# An antibody Fv against a bacterial transcriptional repressor

The binder covers a surface made of a helix, the strands beside it and a nearby loop on a bacterial transcriptional repressor. It is an antibody Fv whose heavy chain lies across the helix and strands while the light chain meets the loop.

Target sequence: MTENIATSQLDPADLLRQAGLRVTAGRVAVIKHLQSNPHTNADNLLIHVRQEIGAMSRQAMYDALHALADAGVVRVAQLDQRSVLYEINHGDNHHHLVCRSCGQIEDVPCAIGHAPCLEPVIDHGFLVDEAEVIYRGTCASCLAAAK

Starting binder: VH: EVKLHQSGAELVNPGASVKISCKAPGYNFLMPKTEWVKQRPGHGLEWIGEIYPYDGYTNYNEKFKDKATFTADTSSNTAYMQLSSLTSDDSAVYYCAKGRTIYWGQGTTVTVSS VL: DIELTQSPSSMYASLGERVTITCKASQDIDNMLNWFQQKPGKSPKTLIYHATNLEDGVPSRFSGSGSGQDYSLIISSLEFEDMGIYYCLQYDDKPRTFGGGTKLELK

Modelled complex:
């Protein structure tokens, strides 16, 4: 396996091959859309993929997303029980800001520029390669609307 | 190394149900699903099915569709398999697995008494 | 369902011997095959994933090869600790299916 550091920039078919996955039109379309549109839920993704390749069942969409997630091409961000969002796994250690009021999500890079940007005081013998932080609060739009 | 911890051995009566747990140390986006496998002496291994806890999606082997039910609790990173209407054929060791069956739990022995 | 046929079902081998176990799939599974070892009374331990990749912590004497329908697990120089049953598993299609196992015993 060569490298996955810049996975968001690779041709979707090449990403699939590097991950050991069969190349299919559905999988290519999912990757292509997510490369430009992070934090997309499955329903919105299905709408856009259908616009590009014509037909795709809901079952086929979930099968594609599951295969991509199983292989580490796509990352799942479950920011609450109702919100399952998908993004390309860039191999970077970034965090999320989540608005409690409207659900707006923003990416926040690690402060030190490499993973893990937060080290546990006790690692229990783990090789720690990632830290995930979710900041919850109120976005600027919702703050403005509360006036 | 992924350490999957399963609930302990069960001795149950025919017709009863049993629920087996599988606890992972935390959510790993590289291993989003949990799979379940049955092993009977002399019958090898059989895939029961899988659950993706984050969206609740399940796939069952047709052989086990009326036997097994998967649930999950994402807050505790625990997956569950319930086996219903137990018979002697259900006496087996049951494993959970993650990472496309790369990482295996320690197994849970279910014994259905006569 | 994809059938996996392992050969041999059992074998005896000497320490230091090169051992080859085969797994034939009923259709092309595109290297979506794992090998694992199970010792008596223990849970499975994965050796090889995606047909050829050695799992971390597994001795380098283990290797996997093959493509399409035909796959092999190779132990280059058998050691005492290698006794047990070896299984292949395909994950190309559902249901996931297993080979019948190969019991490896020392002479």
């Amino acid at each position: 396996m060569t490298e996955n550091i810049a996975t968001s920039q690779l041709d979707p078919a090449d990403l699939l091959r590097q991950a050991g996955l069969r190349v299919t039109a559905g999988r290519v379309a999912v990757i292509k859309h997510l490369q430009s549109n992070p934090h997309t839920n499955a329903d919105n993704l299905l709408i856009h993929v259908r616009q590009e390749i014509g037909a795709m069942s809901r079952q086929a969409m979930y099968d594609a997303l599951h295969a991509l997630a199983d292989a580490g091409v796509v990352r799942v961000a479950q920011l609450d029980q109702r919100s399952v969002l998908y993004e390309i796994n860039h191999g970077d250690n970034h965090h999320h800001l989540v608005c409690r009021s409207c659900g707006q999500i923003e990416d926040v890079p690690c402060a030190i520029g490499h993973a893990p940007c937060l080290e546990p005081v006790i690692d229990h013998g783990f090789l720690v390669d990632e830290a995930e932080v979710i900041y919850r609060g109120t976005c600027a739009s919702c703050l403005a609307a509360a006036k | 190394e992924v350490k999957l911890h399963q609930s302990g051995a069960e001795l149950v009566n025919p017709g009863a149900s049993v629920k087996i747990s599988c606890k992972a140390p935390g959510y790993n986006f590289l291993m989003p699903k949990t799979e379940w496998v049955k092993q009977r002496p002399g019958h090898g291994l059989e895939w029961i099915g899988e659950i993706y806890p984050y969206d609740g999606y399940t796939n069952y082997n047709e052989k086990f569709k009326d036997k097994a039910t998967f649930t999950a609790d994402t807050s505790s990173n625990t997956a569950y398999m319930q086996l219903s209407s137990l018979t002697s054929d259900d006496s087996a060791v049951y494993y959970c697995a993650k990472g496309r069956t790369i990482y295996w739990g320690q197994g849970t022995t279910v014994t259905v008494s006569s | 369902d994809i059938e996996l046929t392992q050969s041999p079902s059992s074998m005896y081998a000497s320490l230091g011997e090169r051992v080859t176990i085969t797994c034939k799939a009923s259709q092309d599974i595109d290297n979506m095959l794992n090998w694992f070892q199970q010792k008596p009374g223990k849970s499975p331990k994965t050796l090889i994933y995606h047909a050829t990749n050695l799992e971390d912590g597994v001795p380098s004497r283990f290797s996997g090869s093959g493509s399409g329908q035909d796959y092999s697990l190779i132990i280059s120089s058998l050691e005492f600790e290698d006794m047990g049953i070896y299984y292949c598993l395909q994950y190309d299609d559902k249901p996931r299916t297993f080979g019948g196992g190969t019991k490896l015993e020392l002479k």

Binder residues carry the prefix H: (heavy) or L: (light), and target residues carry none. Numbering is sequential along each chain rather than by an antibody scheme. All structures and binding effects here are computed, not measured. Each mutant is compared with the parent sequence, the best design up to that point.

## H:Y54A and L:M32Q

For the H:Y54A, L:M32Q mutant, predicted affinity rises. In CDR-H2, H:Tyr54 lies against Val76, Val84 and Tyr86, whereas alanine keeps only Val76. Its neighbor H:Asp55 now reaches Val84 and hydrogen-bonds to Tyr86, perhaps using the vacated space. In CDR-L1, glutamine trades methionine's packing on Leu21 and Arg22 for a hydrogen bond to the Gly20 backbone. A salt bridge also forms between L:Lys94 and Asp63. The credit cannot be divided, and both substitutions enter the parent sequence.

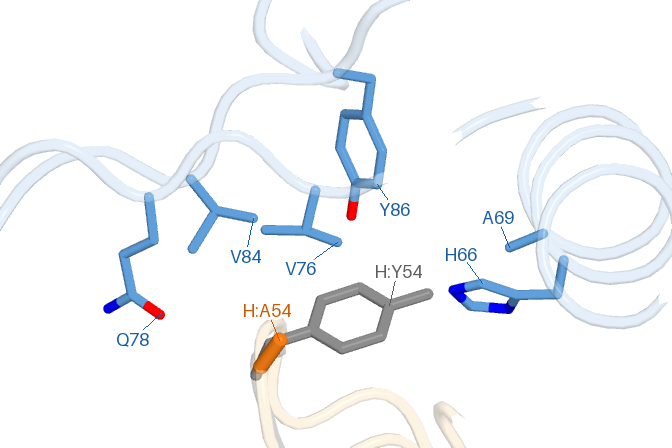
H:Y54A near Val76, Val84 and Tyr86, with the old side chain gray, the new one orange and target residues blue. Throughout, dashed lines are the polar contacts of just the one model drawn; some don't hold up in repeat predictions, and the text doesn't count them.

## L:D92S

L:D92S greatly weakens predicted binding. L:Asp92 in CDR-L3 forms a salt bridge with Arg22, and with serine the Fv has no reliable placement on the target. A short, neutral side chain presumably cannot replace that charge pairing.

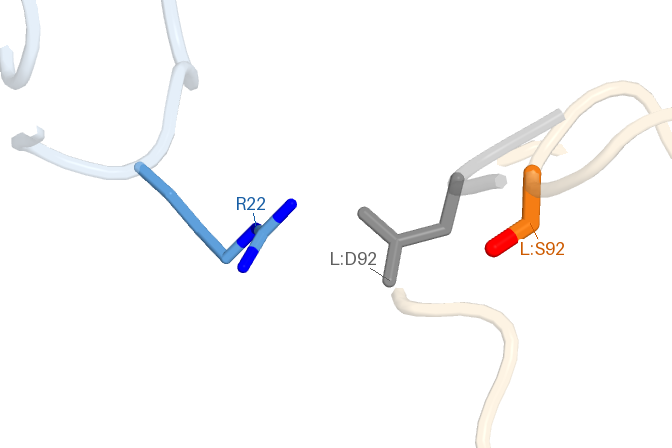
L:D92S beside Arg22.

## H:D55G

H:D55G appears strongly unfavorable to modelled binding. The aspartate hydrogen-bonds to His66 and Tyr86 and touches Val84, linking the target's helix to its strands. Glycine offers no side chain for this and may also loosen CDR-H2. The mutant's binding mode is uncertain.

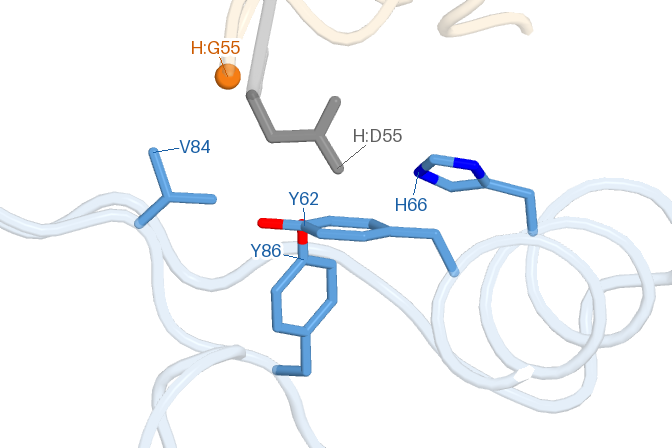
H:D55G overlaid on the parent pose, with Tyr62, His66, Val84 and Tyr86.

## H:K33Q

With H:K33Q, computed affinity falls. H:Lys33 in CDR-H1 rests against Asp70 and forms a salt bridge with it, while the glutamine mutant yields no dependable pose. Glutamine can still donate hydrogen bonds, so the missing positive charge is the likely cause.

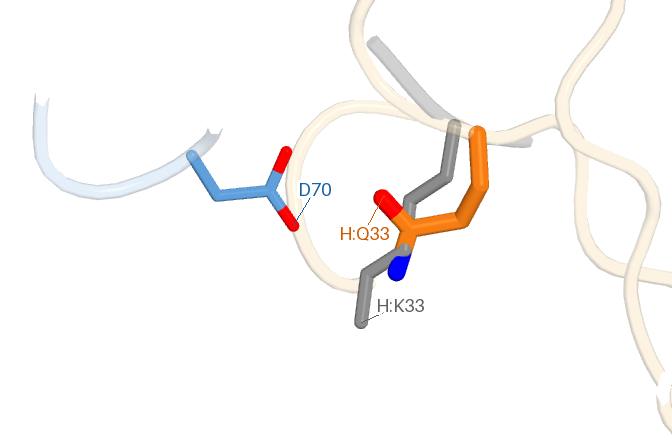
H:K33Q beside Asp70.

## H:F29Q and H:Y52N

Together, H:F29Q and H:Y52N sharply weaken predicted binding. H:Phe29 in CDR-H1 lies on Arg75, and H:Tyr52 in CDR-H2 contacts His66 and Asp70, hydrogen-bonding to the latter. With both rings replaced by amides, the complex cannot be modelled with confidence. Lost packing surface is a plausible reason, but either substitution could be responsible.

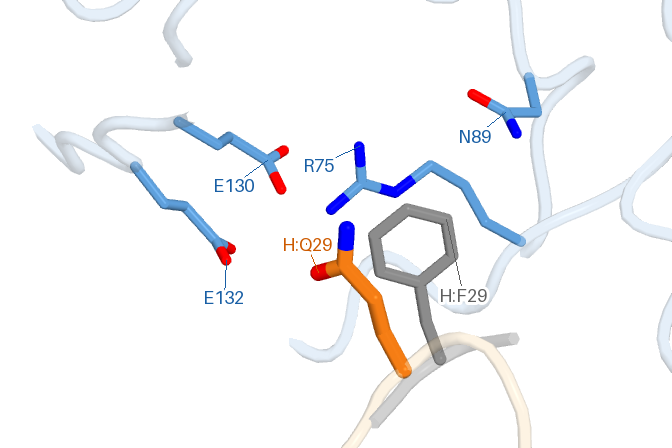
H:F29Q overlaid on the parent pose, with Arg75, Asn89, Glu130 and Glu132.

## H:Y27F and H:D55L

The pair H:Y27F and H:D55L seems highly unfavorable to predicted binding, and no convincing pose emerges. H:Tyr27 in CDR-H1 only grazes Val76. Leucine at H:55 is roughly the size of aspartate but cannot hydrogen-bond to His66 or Tyr86. Given the glycine result, that loss is the likelier explanation, though H:Y27F may contribute.

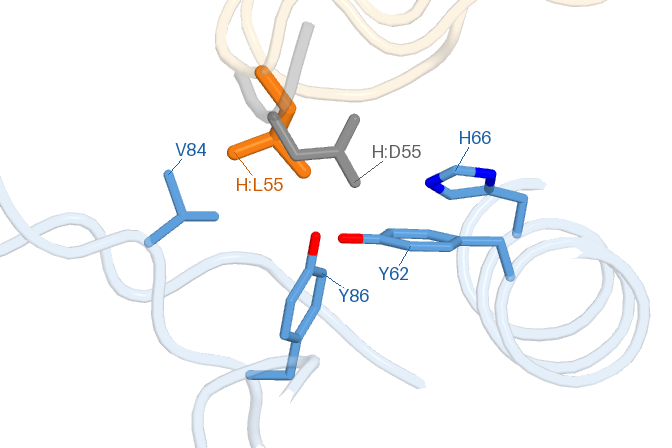
H:D55L overlaid on the parent pose, with Tyr62, His66, Val84 and Tyr86.

## H:P32K

For the H:P32K mutant, predicted affinity rises. Proline in CDR-H1 sits against Ala69 and Asp70. Lysine stays on Asp70 and hydrogen-bonds to its backbone, plausibly a good fit because the end of a helix exposes carbonyls and proline has no donor to offer.

The surroundings shift too. H:Met31 gains contact with Arg75, and H:Lys33 gains packing on His66 and a backbone hydrogen bond with Asp70. H:Phe29 leaves Arg75, and H:Tyr52 loses both its packing and its hydrogen bond with Asp70. This mutant becomes the parent sequence.

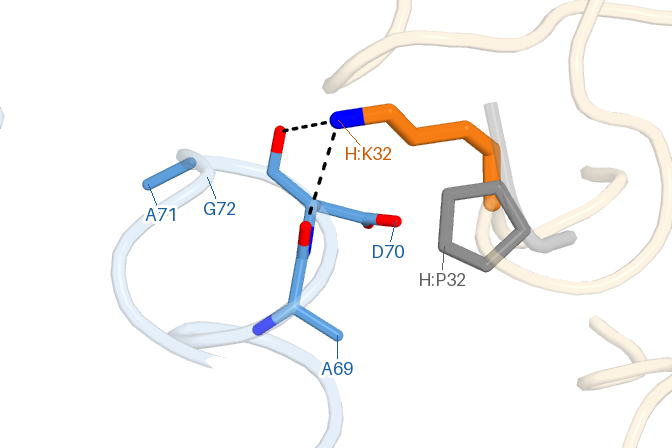
H:P32K with Ala69, Asp70, Ala71 and Gly72.

## L:Q32N

L:Q32N weakens modelled binding. Asparagine has the same amide but is one methylene shorter, and it only brushes Gly20, where glutamine hydrogen-bonds to the backbone. Backbone hydrogen bonds from H:Arg100 to Ala19 and from L:His50 to Gly20 also disappear. Glutamine's reach probably helps seat this whole stretch of the target.

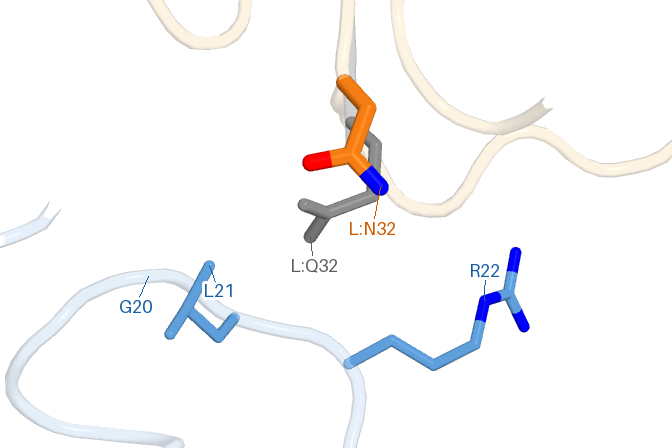
L:Q32N with Gly20, Leu21 and Arg22.

## H:A54M

H:A54M looks unfavorable to computed binding. Methionine keeps alanine's contact with Val76 and adds Tyr86, but packing is lost between H:Lys33 and His66, H:Tyr52 and Ala69, and H:Asp55 and Tyr62. Bulk here may push neighboring residues off the helix, which would also fit the earlier result with tyrosine.

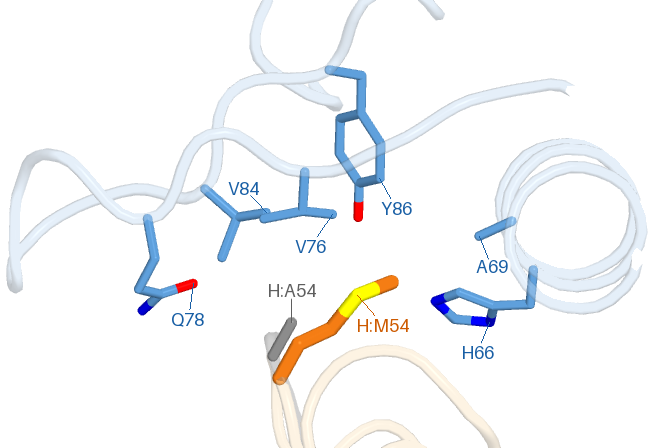
H:A54M with His66, Ala69, Val76, Val84 and Tyr86.

## L:Y91T

With L:Y91T, predicted affinity stays about level. Neither tyrosine nor threonine at this CDR-L3 position makes lasting contact with the target, so there seems little to gain or lose. The parent sequence keeps tyrosine.

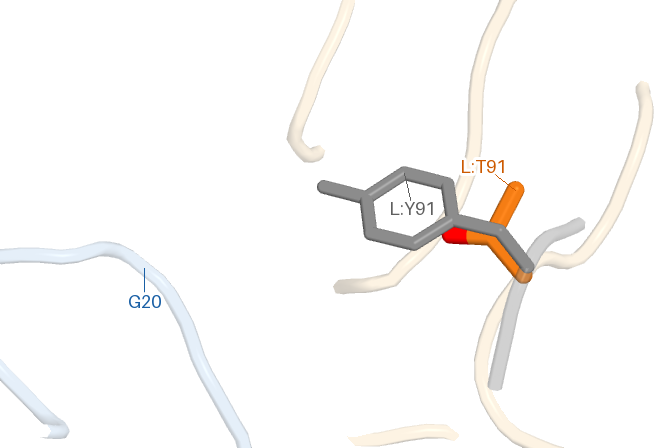
L:Y91T shown with Gly20.

## H:L30Q

H:L30Q leaves modelled binding essentially unchanged. Leucine and glutamine alike only skim Gln78 from CDR-H1, so polarity probably matters little at this edge of the interface. Leucine stays.

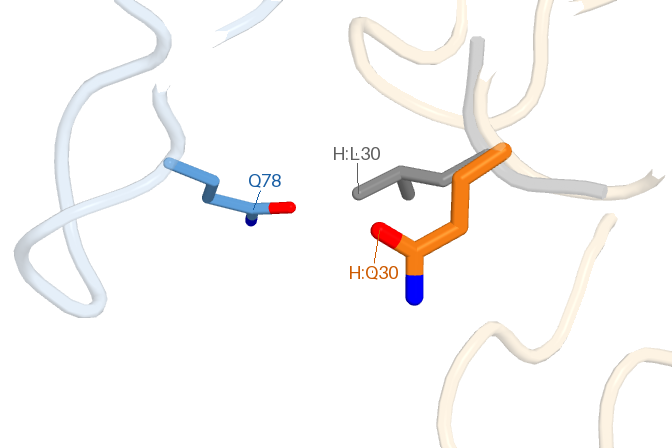
H:L30Q beside Gln78.

## H:Y52F

H:Y52F appears favorable to predicted binding. Both rings pack against His66, Ala69 and Val76, so the contacts alone do not explain the gain. Tyrosine has had no hydrogen bond to Asp70 since H:P32K, and removing its hydroxyl may avoid burying an unpaired polar group. Phenylalanine is carried forward.

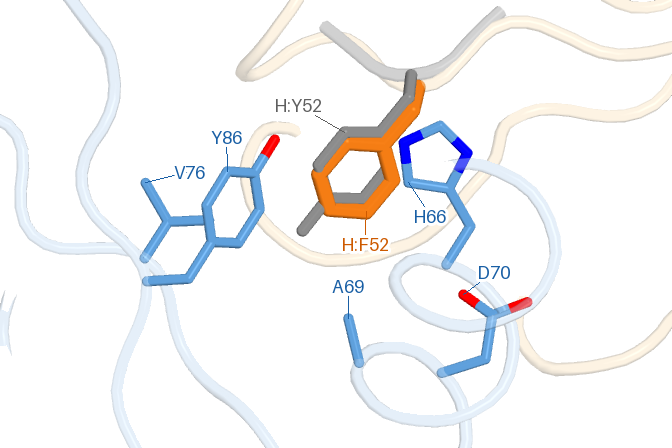
H:Y52F with His66, Ala69, Asp70, Val76 and Tyr86.

## H:N59Y

For the H:N59Y mutant, computed affinity holds roughly steady. Asparagine in CDR-H2 hydrogen-bonds to Asp63, while tyrosine instead leans on Gln59. One interaction seems to compensate for the other, and the parent sequence keeps asparagine.

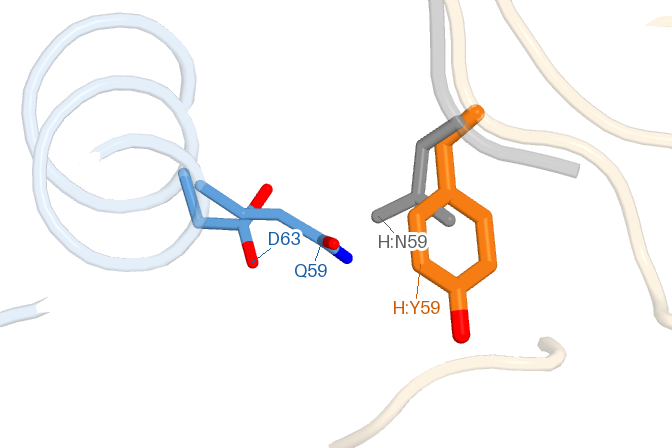
H:N59Y with Gln59 and Asp63.

## H:F52N

H:F52N greatly weakens predicted binding and leaves the pose unresolved. A small amide probably cannot fill the space the ring occupies against His66, Ala69 and Val76. Asparagine alone is damaging here, which suggests it could account for the earlier H:F29Q, H:Y52N result, although the parent sequence has since changed.

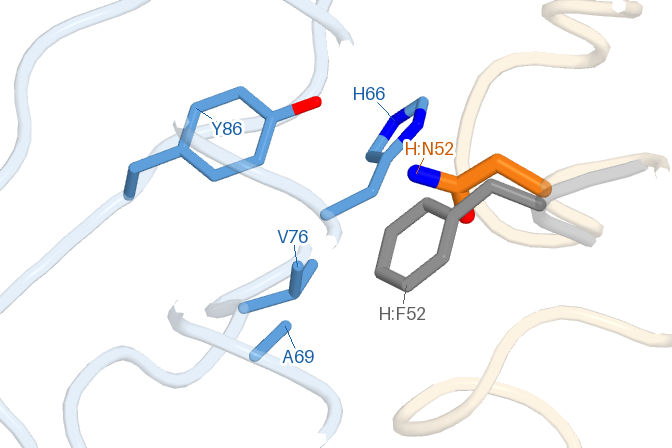
H:F52N overlaid on the parent pose, with His66, Ala69, Val76 and Tyr86.

## H:M31N

H:M31N seems favorable to modelled binding. Methionine in CDR-H1 lies on Arg75 and Val76. Asparagine keeps the Arg75 contact and hydrogen-bonds to the Val76 backbone, while H:Lys32 gains a hydrogen bond to the Ala69 backbone. The amide likely satisfies an exposed strand edge that methionine can only cover. Asparagine joins the parent sequence.

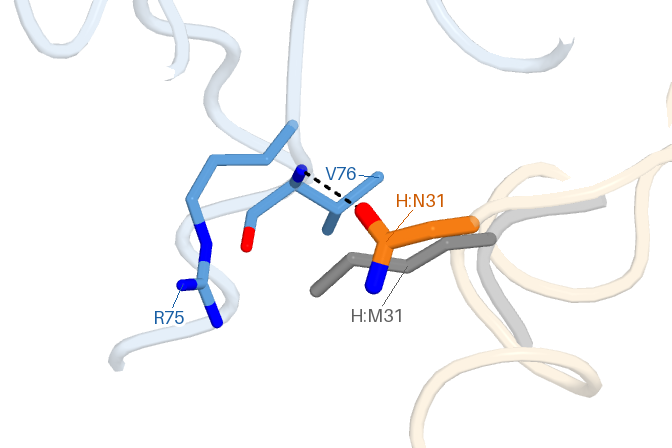
H:M31N with Arg75 and Val76.

## L:D30S

With L:D30S, predicted affinity stays about level. Aspartate in CDR-L1 rests on Arg22 without a salt bridge, and serine makes only a glancing contact. Unlike the charge on L:Asp92, this one appears dispensable. The parent sequence retains aspartate.

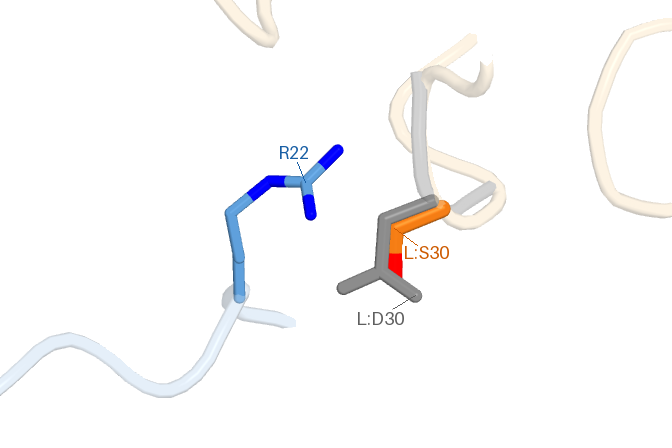
L:D30S beside Arg22.

## The resulting design

The best design combines H:M31N, H:P32K, H:Y52F, H:Y54A and L:M32Q. It is predicted to bind far better than the starting Fv, with a confidently modelled interface.

Final sequence: VH: EVKLHQSGAELVNPGASVKISCKAPGYNFLNKKTEWVKQRPGHGLEWIGEIFPADGYTNYNEKFKDKATFTADTSSNTAYMQLSSLTSDDSAVYYCAKGRTIYWGQGTTVTVSS VL: DIELTQSPSSMYASLGERVTITCKASQDIDNQLNWFQQKPGKSPKTLIYHATNLEDGVPSRFSGSGSGQDYSLIISSLEFEDMGIYYCLQYDDKPRTFGGGTKLELK

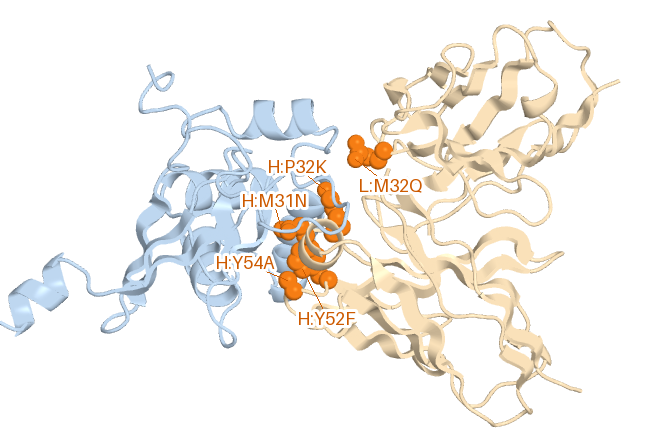
The final complex, with the target pale blue, the binder pale orange and the side chains that differ from the start as orange spheres.

## What this target wants from a binder

The predictions favor an acidic residue at L:92 opposite Arg22, a lysine at H:33 opposite Asp70, and an aspartate at H:55 bridging His66 and Tyr86. Against His66, Ala69 and Val76 they favor an aromatic ring at H:52, preferably phenylalanine in this setting, with a small residue nearby at H:54.

They also favor polar side chains that reach the target's exposed backbone: asparagine at H:31 for Val76, lysine at H:32 for Ala69 and Asp70, and glutamine at L:32 for Gly20. Positions H:30, H:59, L:30 and L:91 each tolerate the one alternative tried.

The changes they argue against are neutralizing L:92 or H:33, removing the carboxylate at H:55, replacing the ring at H:52 with a small amide, adding bulk at H:54 and shortening the glutamine at L:32.